# Mutating a nanobody against a Treponema head decoration protein

The target surface in question is a patch of β-strands bordered by loops and a helical stretch, with a mix of aromatic, polar and charged side chains. It belongs to a head decoration protein from Treponema, possibly a single domain of it, and the binder is a nanobody (VHH).

Target sequence: MILGNLGKVKVSETAVVVGENFFTETMPLKDGMKNLFAGTILKMGAGEKLEHLEGTGSEDPIAVLNENIEGESKDTSAVVIVFGRVKREALTFKDGTAVTNAQVEALRKNGIYATKGEK

Starting nanobody: QVQLVESGGGLVQAGGSLRLSCAASGNISSMSIMGWYRQTPGSQRELVATIMMGTEDYAGNTNYVDSVKGRFTISGDNAKNTVYLQMSSLKPEDTAVYYCNLPEYDKVSRGIYNYWGQGTQVTVSS

Computed backbone of the complex, before any changes:
């Protein structure tokens, strides 16, 4: 099932995406995570729950959070971008740290194209 | 299954132009981000340009690596599932095998499968 795909509806809270053509899913989050803001890059973790990248080496981000999650995650799922173009400047990993070139390349290999927002 | 067929490569003098085409066929989703990549021997395949394909002209979302901005133009024909790369002001360093790419999101596996063409050689002589 394609969850979170609103067709051509422009979602104003999604300052992360570029354009109107993107694909979302609703996916469960690992419990106990904080600092979950729109633009947070996420990897697949244990139990098929999304979790933070730690910022080390060859981690494989497969999703970008498309909403803010207040406080600590607990028995929750979130709308994430799994395919499409996103603003590189809006992307962060754990604790709001800016994404690296390696993370951008890993995202691209997973269908998430992080480009600078300038024309 | 998707198939990509590139054409339009060849030998051209520096400063010249070529137009590459990539026709996609098969069971293609209604939305895709198609791209051109290039590879020289001994190097990894590098991104050249991407375009967001779809049914709407307002989605004319293109992106280029800095080294080709102003010289290359990616465009698409949604009715034919075809992307083009217009290459102008070609330089010897543009010499490479150019590959068309179509990534597909598979919601069952929750993964990306990348379709690639067989590649077309572009050689720019000095």
């Amino acid at each position: 099932m394609i969850l979170g795909n609103l067709g051509k509806v422009k979602v104003s809270e999604t300052a992360v995406v570029v354009g109107e053509n993107f694909f979302t899913e609703t996916m469960p989050l690992k419990d106990g995570m904080k600092n979950l803001f729109a633009g947070t890059i996420l990897k697949m973790g244990a139990g098929e729950k999304l979790e933070h990248l730690e910022g080390t080496g060859s981690e494989d981000p497969i999703a970008v959070l498309n909403e803010n999650i207040e406080g600590e995650s607990k028995d929750t799922s979130a709308v994430v971008i799994v395919f499409g173009r996103v603003k590189r400047e809006a992307l962060t990993f754990k604790d709001g740290t800016a994404v690296t070139n390696a993370q951008v390349e890993a995202l691209r290999k997973n269908g998430i194209y992080a480009t600078k927002g300038e024309k | 299954q998707v198939q990509l067929v590139e054409s339009g490569g060849g030998l051209v003098q520096a400063g010249g132009s070529l137009r590459l085409s990539c026709a996609a066929s098969g069971n293609i989703s209604s939305m895709s981000i198609m791209g051109w990549y290039r590879q020289t021997p001994g190097s990894q395949r590098e991104l050249v340009a991407t375009i967001m394909m779809g049914t709407e002209d307002y989605a004319g979302n293109t992106n280029y690596v800095d080294s080709v901005k102003g010289r290359f133009t990616i465009s698409g024909d949604n009715a034919k599932n075809t992307v083009y790369l217009q290459m102008s002001s070609l330089k010897p360093e543009d010499t490479a095998v150019y590959y068309c790419n179509l990534p597909e999101y598979d919601k069952v596996s929750r993964g990306i499968y990348n379709y690639w063409g067989q590649g077309t050689q572009v050689t720019v002589s000095s």

All structures and outcomes here come from model predictions, not experiments. Numbering runs sequentially along each chain, without an antibody scheme. Mutations are always in the binder, and each candidate is compared with the reference, the best design so far. The starting nanobody is the first reference, and it cannot be placed reliably on the target.

## E56W + P103L + R110Y

Q: What comes of replacing Glu56 in CDR2 and Pro103 and Arg110 in CDR3, none with a known partner?

A: The candidate ranks worse. Tryptophan, leucine and tyrosine add hydrophobic surface, but no dependable complex emerges to explain the result.

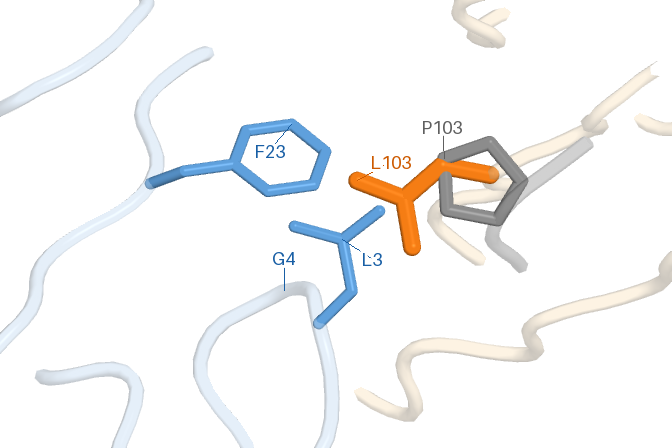
P103L near target Leu3, Gly4 and Phe23, with the old side chain gray, the new one orange and target residues blue. Each close-up shows one of several predicted models, with close polar atoms joined by dashes; the discussion ignores those that don't recur across predictions.

## T50F + P103G + Y105F

Q: How does the nanobody fare with phenylalanines at CDR2 Thr50 and CDR3 Tyr105, plus glycine at Pro103?

A: Predicted affinity is lower. Two hydroxyls disappear and CDR3 probably loosens, but the binder's position stays uncertain, and so does the cause.

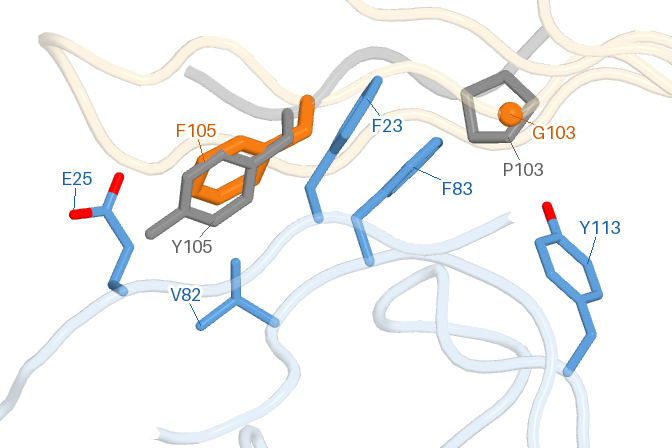
Y105F and P103G with target Phe23, Glu25, Phe83 and Tyr113.

## E56D + Y58M + Y105N

Q: What if CDR2 Glu56 is shortened, and CDR2 Tyr58 and CDR3 Tyr105 give up their rings?

A: The set is computed to be unfavorable. There are no trustworthy contacts to compare, before or after.

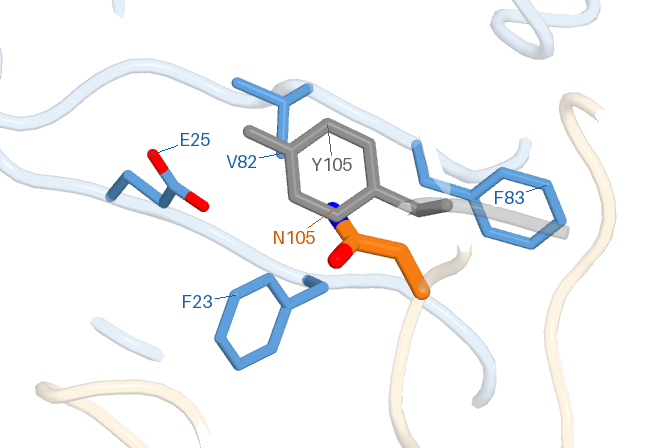
Y105N with target Phe23, Glu25, Val82 and Phe83.

## E56T + N101D + P103S

Q: What follows when an acid leaves CDR2 at Glu56, another replaces Asn101 in CDR3, and Pro103 becomes serine?

A: These polar substitutions are predicted to be deleterious. The binding mode remains unresolved and offers no explanation.

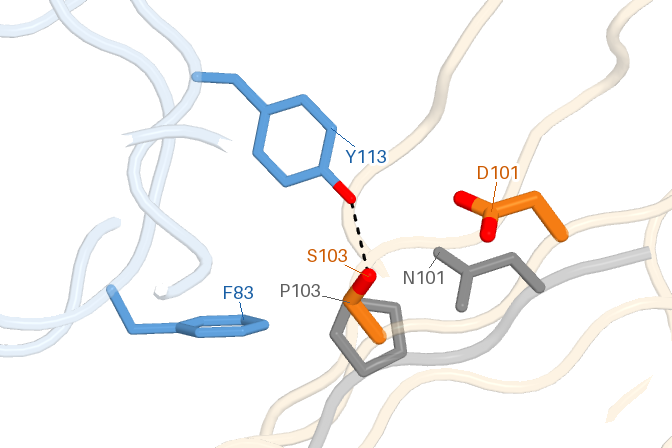
P103S and N101D with target Phe83 and Tyr113.

## I33V + Y105F + I112L

Q: What do conservative swaps at CDR1 Ile33 and CDR3 Tyr105 and Ile112 do?

A: Together they rank worse, again without a convincing placement. The starting nanobody remains the reference.

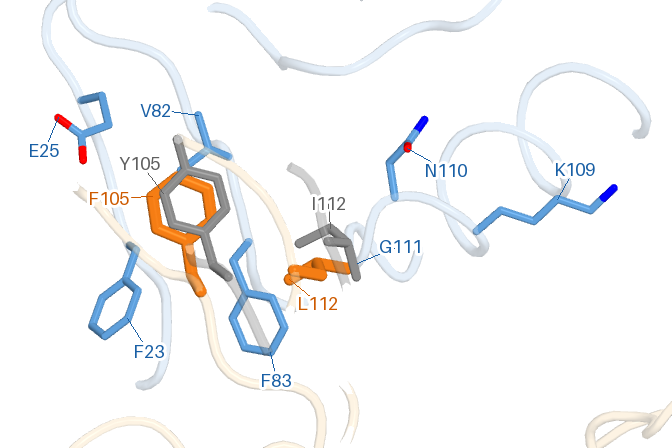
Y105F and I112L with target Phe23, Glu25, Phe83 and Asn110.

## M52F + T55S + I112L

Q: What happens when Met52 and Thr55 in CDR2 change along with Ile112 in CDR3, all without established contacts?

A: Predicted affinity is far higher, and this candidate becomes the reference. A well-defined complex appears. Phe52 rests against target Arg85, Tyr113 and Thr115, and Leu112 against target Phe83, Asn110 and Gly111, while Ser55 has no lasting partner.

An aromatic ring suits arginine and tyrosine neighbors, and leucine offers a nonpolar surface to Phe83, so the two may anchor their loops. No mutation is isolated, though, and I112L also features in the previous, lower-ranked candidate.

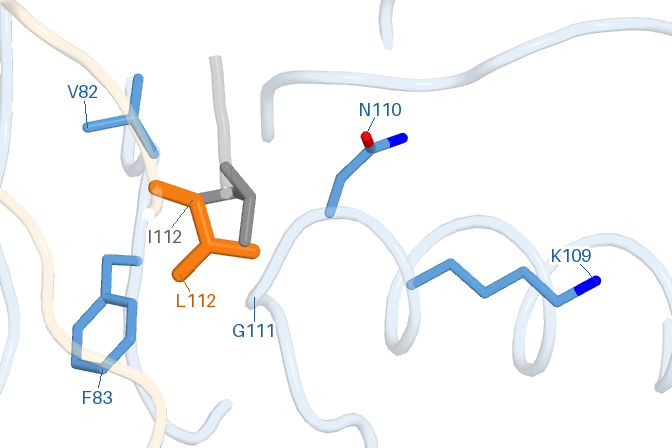
I112L with target Val82, Phe83, Asn110 and Gly111.

## S32R + I33L + S55T

Q: In CDR1, Ser32 touches target Asn21, and Ile33 meets target Phe83 and Tyr113. What if both change, along with the free Ser55 in CDR2?

A: The candidate ranks far worse and loses its defined placement. Arginine may be too bulky, or leucine may branch in the wrong place for the aromatic patch.

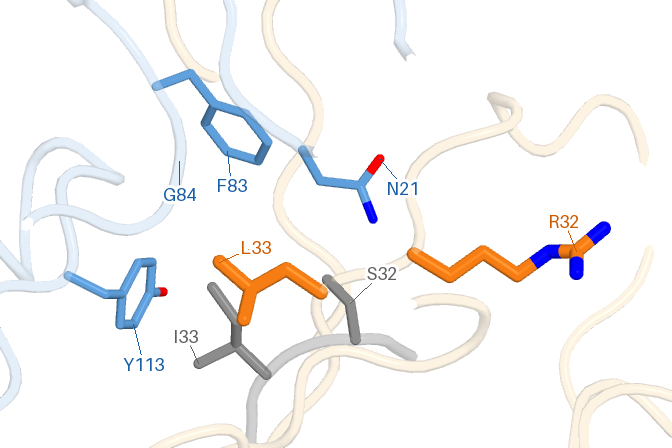
I33L and S32R with target Asn21, Phe83 and Tyr113.

## S30T + A59S + L112F

Q: Leu112 lies against target Phe83, Asn110 and Gly111, while CDR1 Ser30 and CDR2 Ala59 have no stable partners. How do larger residues fare at all three?

A: They are predicted to be harmful. Phe112 keeps the same neighbors, and Thr30 and Ser59 gain none. The site appears to accommodate a ring, and the contacts do not explain the decline.

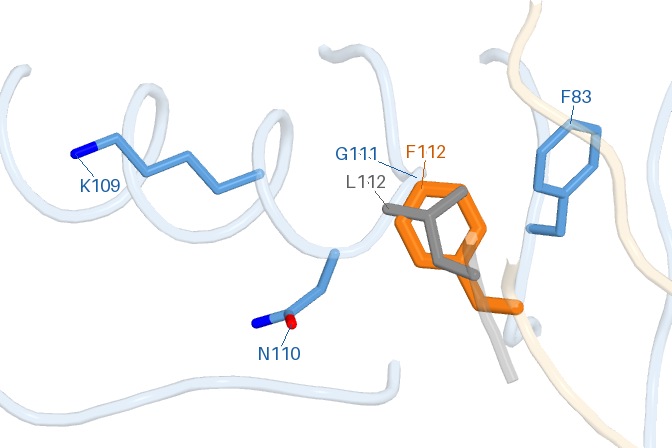
L112F with target Phe83, Lys109, Asn110 and Gly111.

## E104S + K107R + L112I

Q: In CDR3, Glu104 grazes target Phe83. Lys107 touches target Phe23 and Glu25, forms a salt bridge with the latter and hydrogen-bonds to the Thr24 backbone. What if both change, and Leu112 beside Phe83 reverts to isoleucine?

A: Predicted affinity is lower. Ser104 still grazes Phe83, but Arg107 keeps only the backbone bond, Ile112 loses target Asn110, and binder Ser32 leaves target Asn21. Arginine preserves the charge, yet its broader tip may not fit where lysine does.

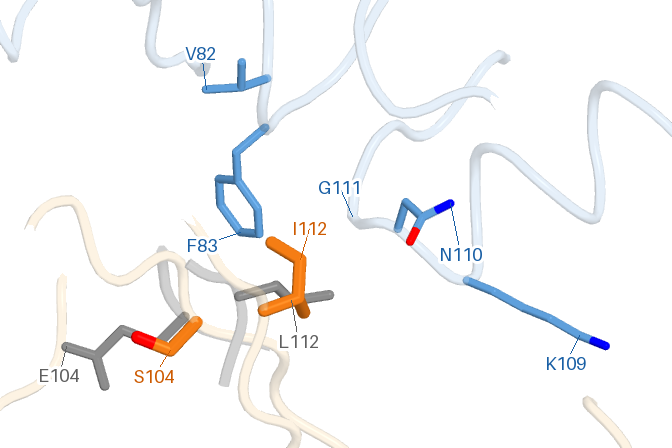
L112I and E104S with target Phe83, Asn110 and Gly111.

## I33M + L112V + N114D

Q: Ile33 and Leu112 both lean on target Phe83, while CDR3 Asn114 has no steady contact. What do methionine, valine and aspartate do in their places?

A: The combination is computed to be strongly unfavorable, and the complex is no longer well defined. A flexible methionine and a shorter valine may cover Phe83 poorly, though the added charge could also contribute.

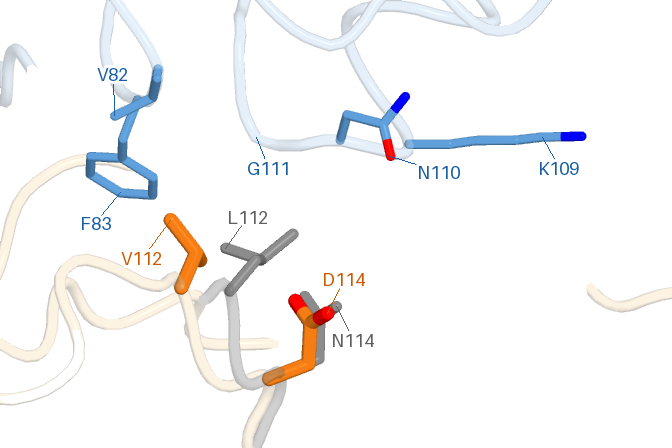
L112V and N114D with target Phe83, Asn110 and Gly111.

## Y58H + A59V + L112D

Q: Tyr58 rests on target Val18 and Gly19, Ala59 is free, and Leu112 adjoins target Phe83. What is the effect of histidine, valine and aspartate there?

A: This candidate ranks far worse, with no reliable docking arrangement. Aspartate is a plausible cause, since burying a charge against a phenylalanine is costly, but the CDR2 mutations cannot be excluded.

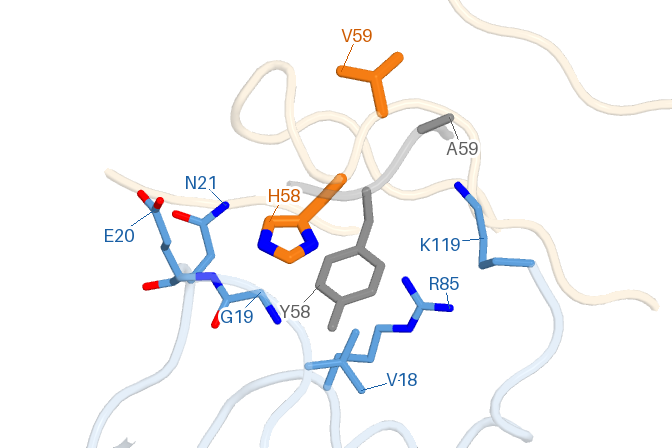
Y58H and A59V with target Val18, Gly19, Asn21 and Arg85.

## S32N + I33L + P103W

Q: Pro103 shares target Phe83 and Tyr113 with Ile33, and Ser32 touches target Asn21. What if all three are replaced?

A: Predicted affinity is far lower, and the placement becomes uncertain. Tryptophan may crowd the aromatic patch. I33L now appears in two large losses, although both also alter Ser32.

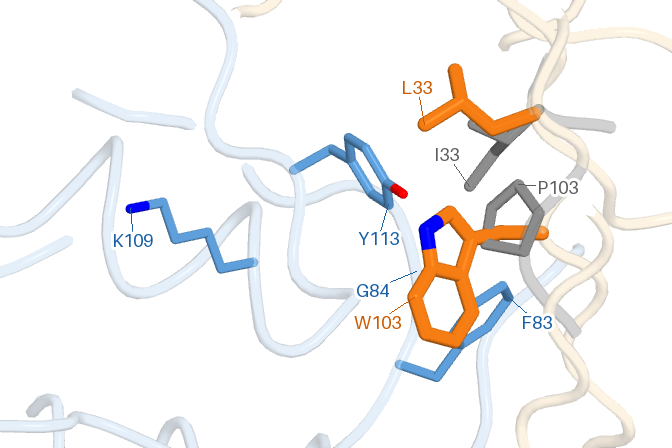
I33L and P103W with target Phe83, Gly84 and Tyr113.

## E104D + R110S + L112I

Q: Binder Arg110 lies against target Glu25 and forms a salt bridge with it. What happens when it becomes serine, while Glu104 and Leu112, both near target Phe83, also change?

A: The mutations are predicted to be highly deleterious, leaving no credible complex. An earlier candidate stays docked with L112I, which points toward the missing salt bridge or the shorter acid at 104.

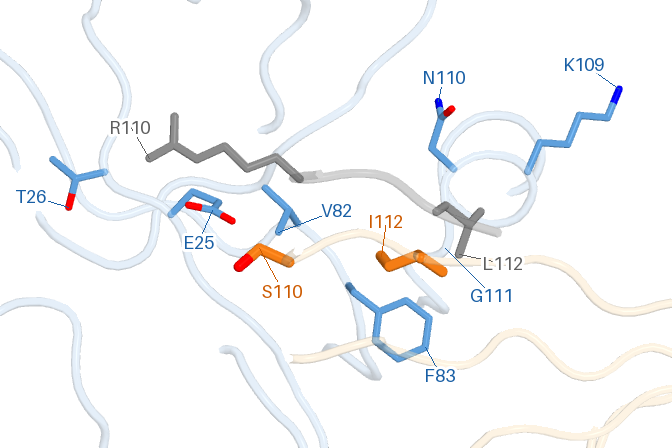
L112I and R110S with target Glu25, Phe83 and Asn110.

## I33N + F52L + Y58F

Q: Ile33 meets target Phe83 and Tyr113, Phe52 meets Arg85, Tyr113 and Thr115, and Tyr58 meets Val18 and Gly19. How do asparagine, leucine and phenylalanine compare?

A: They rank worse, and the binder shifts. Asn33 trades Phe83 for target Arg108, Leu52 retains only Tyr113, and Phe58 has no regular partner. Binder Ser32 leaves target Asn21, and framework Tyr37 and Leu47 leave Arg108. A polar residue at 33 and a smaller one at 52 probably cover this surface less well.

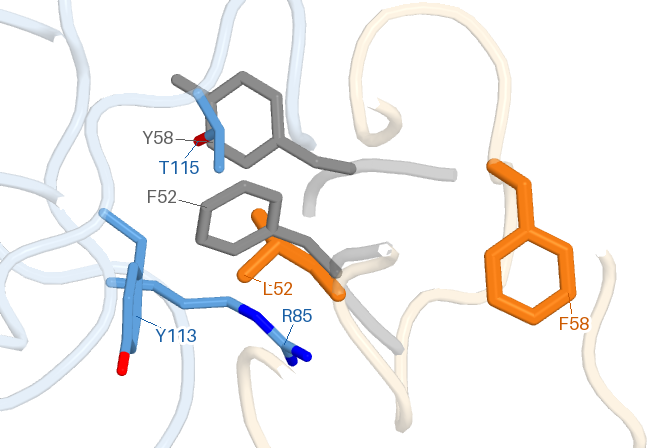
Y58F and F52L with target Arg85, Tyr113 and Thr115.

## S32P + E104D + Y105R

Q: Binder Tyr105 nestles against target Phe23, Val82 and Phe83 and hydrogen-bonds to Glu25. What if it becomes arginine, with changes at Ser32 (by target Asn21) and Glu104 (by Phe83)?

A: The set is predicted to be very harmful, and the binder's position is unresolved. Arginine could pair with Glu25 but seems a poor match for the hydrophobic cluster. Proline may also distort CDR1, and E104D recurs from another large loss.

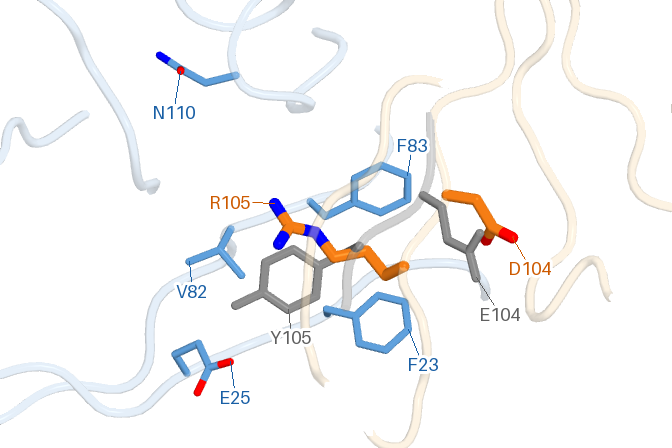
Y105R and E104D with target Phe23, Glu25, Val82 and Phe83.

## S30R + Y105V + K107R

Q: Tyr105 and Lys107 both engage target Phe23 and Glu25, while Ser30 is unengaged. What comes of valine at 105 and arginine at the other two?

A: Predicted affinity is much lower, and no clear binding mode survives. Valine is hydrophobic but lacks tyrosine's reach and hydroxyl. Together with K107R, it may weaken CDR3's hold around Glu25.

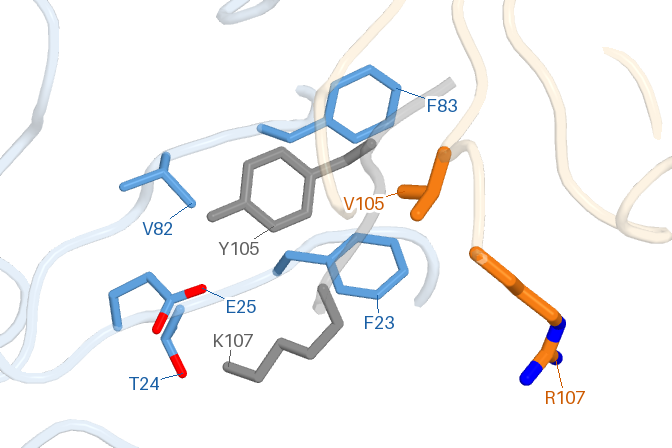
Y105V and K107R with target Phe23, Thr24, Glu25 and Phe83.

## S55T + Y58T + P103L

Q: Ser55 has no steady partner, Tyr58 rests on target Val18 and Gly19, and Pro103 on target Phe83 and Tyr113. What do two threonines and a leucine bring?

A: The candidate ranks far better and becomes the reference. The binder shifts, and Thr55 hydrogen-bonds to target Asn21, including through backbone. Thr58 makes no lasting contact, while Leu103 only brushes target Phe83 and the stretch from Arg108 to Gly111. Binder Met31 gains target Asn21, Phe22 and Phe23, as Ser32 leaves Asn21 and Tyr37 and Leu47 leave Arg108.

Removing the bulky tyrosine and the rigid proline may let the loops settle closer to Asn21. The credit is shared, since S55T and P103L each also occur in lower-ranked candidates.

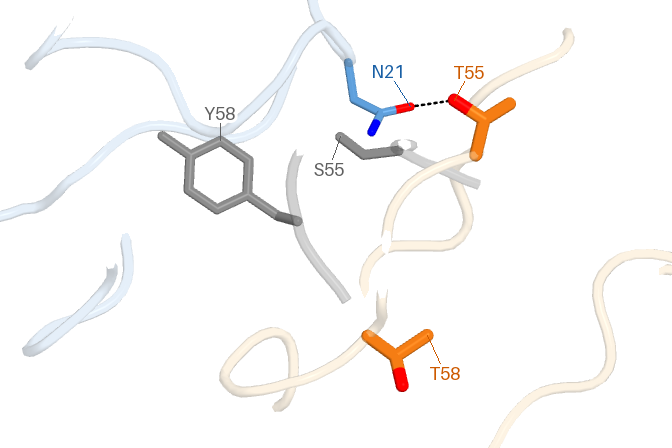
Y58T and S55T with target Asn21.

## The overall best design

The last candidate is the best and ranks far better than the start, with a confidently modelled interface. It carries M52F + Y58T + P103L + I112L, and position 55 is back to its original threonine.

Final nanobody: QVQLVESGGGLVQAGGSLRLSCAASGNISSMSIMGWYRQTPGSQRELVATIFMGTEDTAGNTNYVDSVKGRFTISGDNAKNTVYLQMSSLKPEDTAVYYCNLLEYDKVSRGLYNYWGQGTQVTVSS

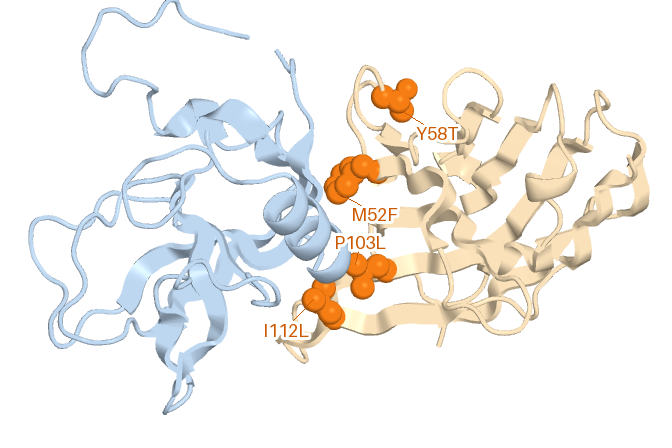
The final complex, with the target pale blue, the binder pale orange and side chains that differ from the start as orange spheres.

## What this target wants from a binder

The predictions favor nonpolar cover for target Phe83, supplied by binder Met31, Ile33, Tyr105 and Leu112. They also favor an aromatic residue at binder position 52, against target Arg85 and Tyr113.

Target Glu25 draws a hydrogen bond from Tyr105 and salt bridges from binder Lys107 and Arg110, and Lys107 also bonds to the target's Thr24 backbone. That region appears to want a hydroxyl-bearing ring with positive charges alongside.

Small polar binder residues complete the modelled interface. Thr55 bonds to target Asn21, Thr50 and framework Asn61 and Asn63 to target Tyr113, and Asn63 also to target Arg108.

The predictions disfavor candidates that replace Ile33, Tyr105, Lys107 or Arg110, shrink Phe52, or move away from leucine at 112, even when the swap looks conservative. Because mutations always come in groups, these preferences are inferences about each position.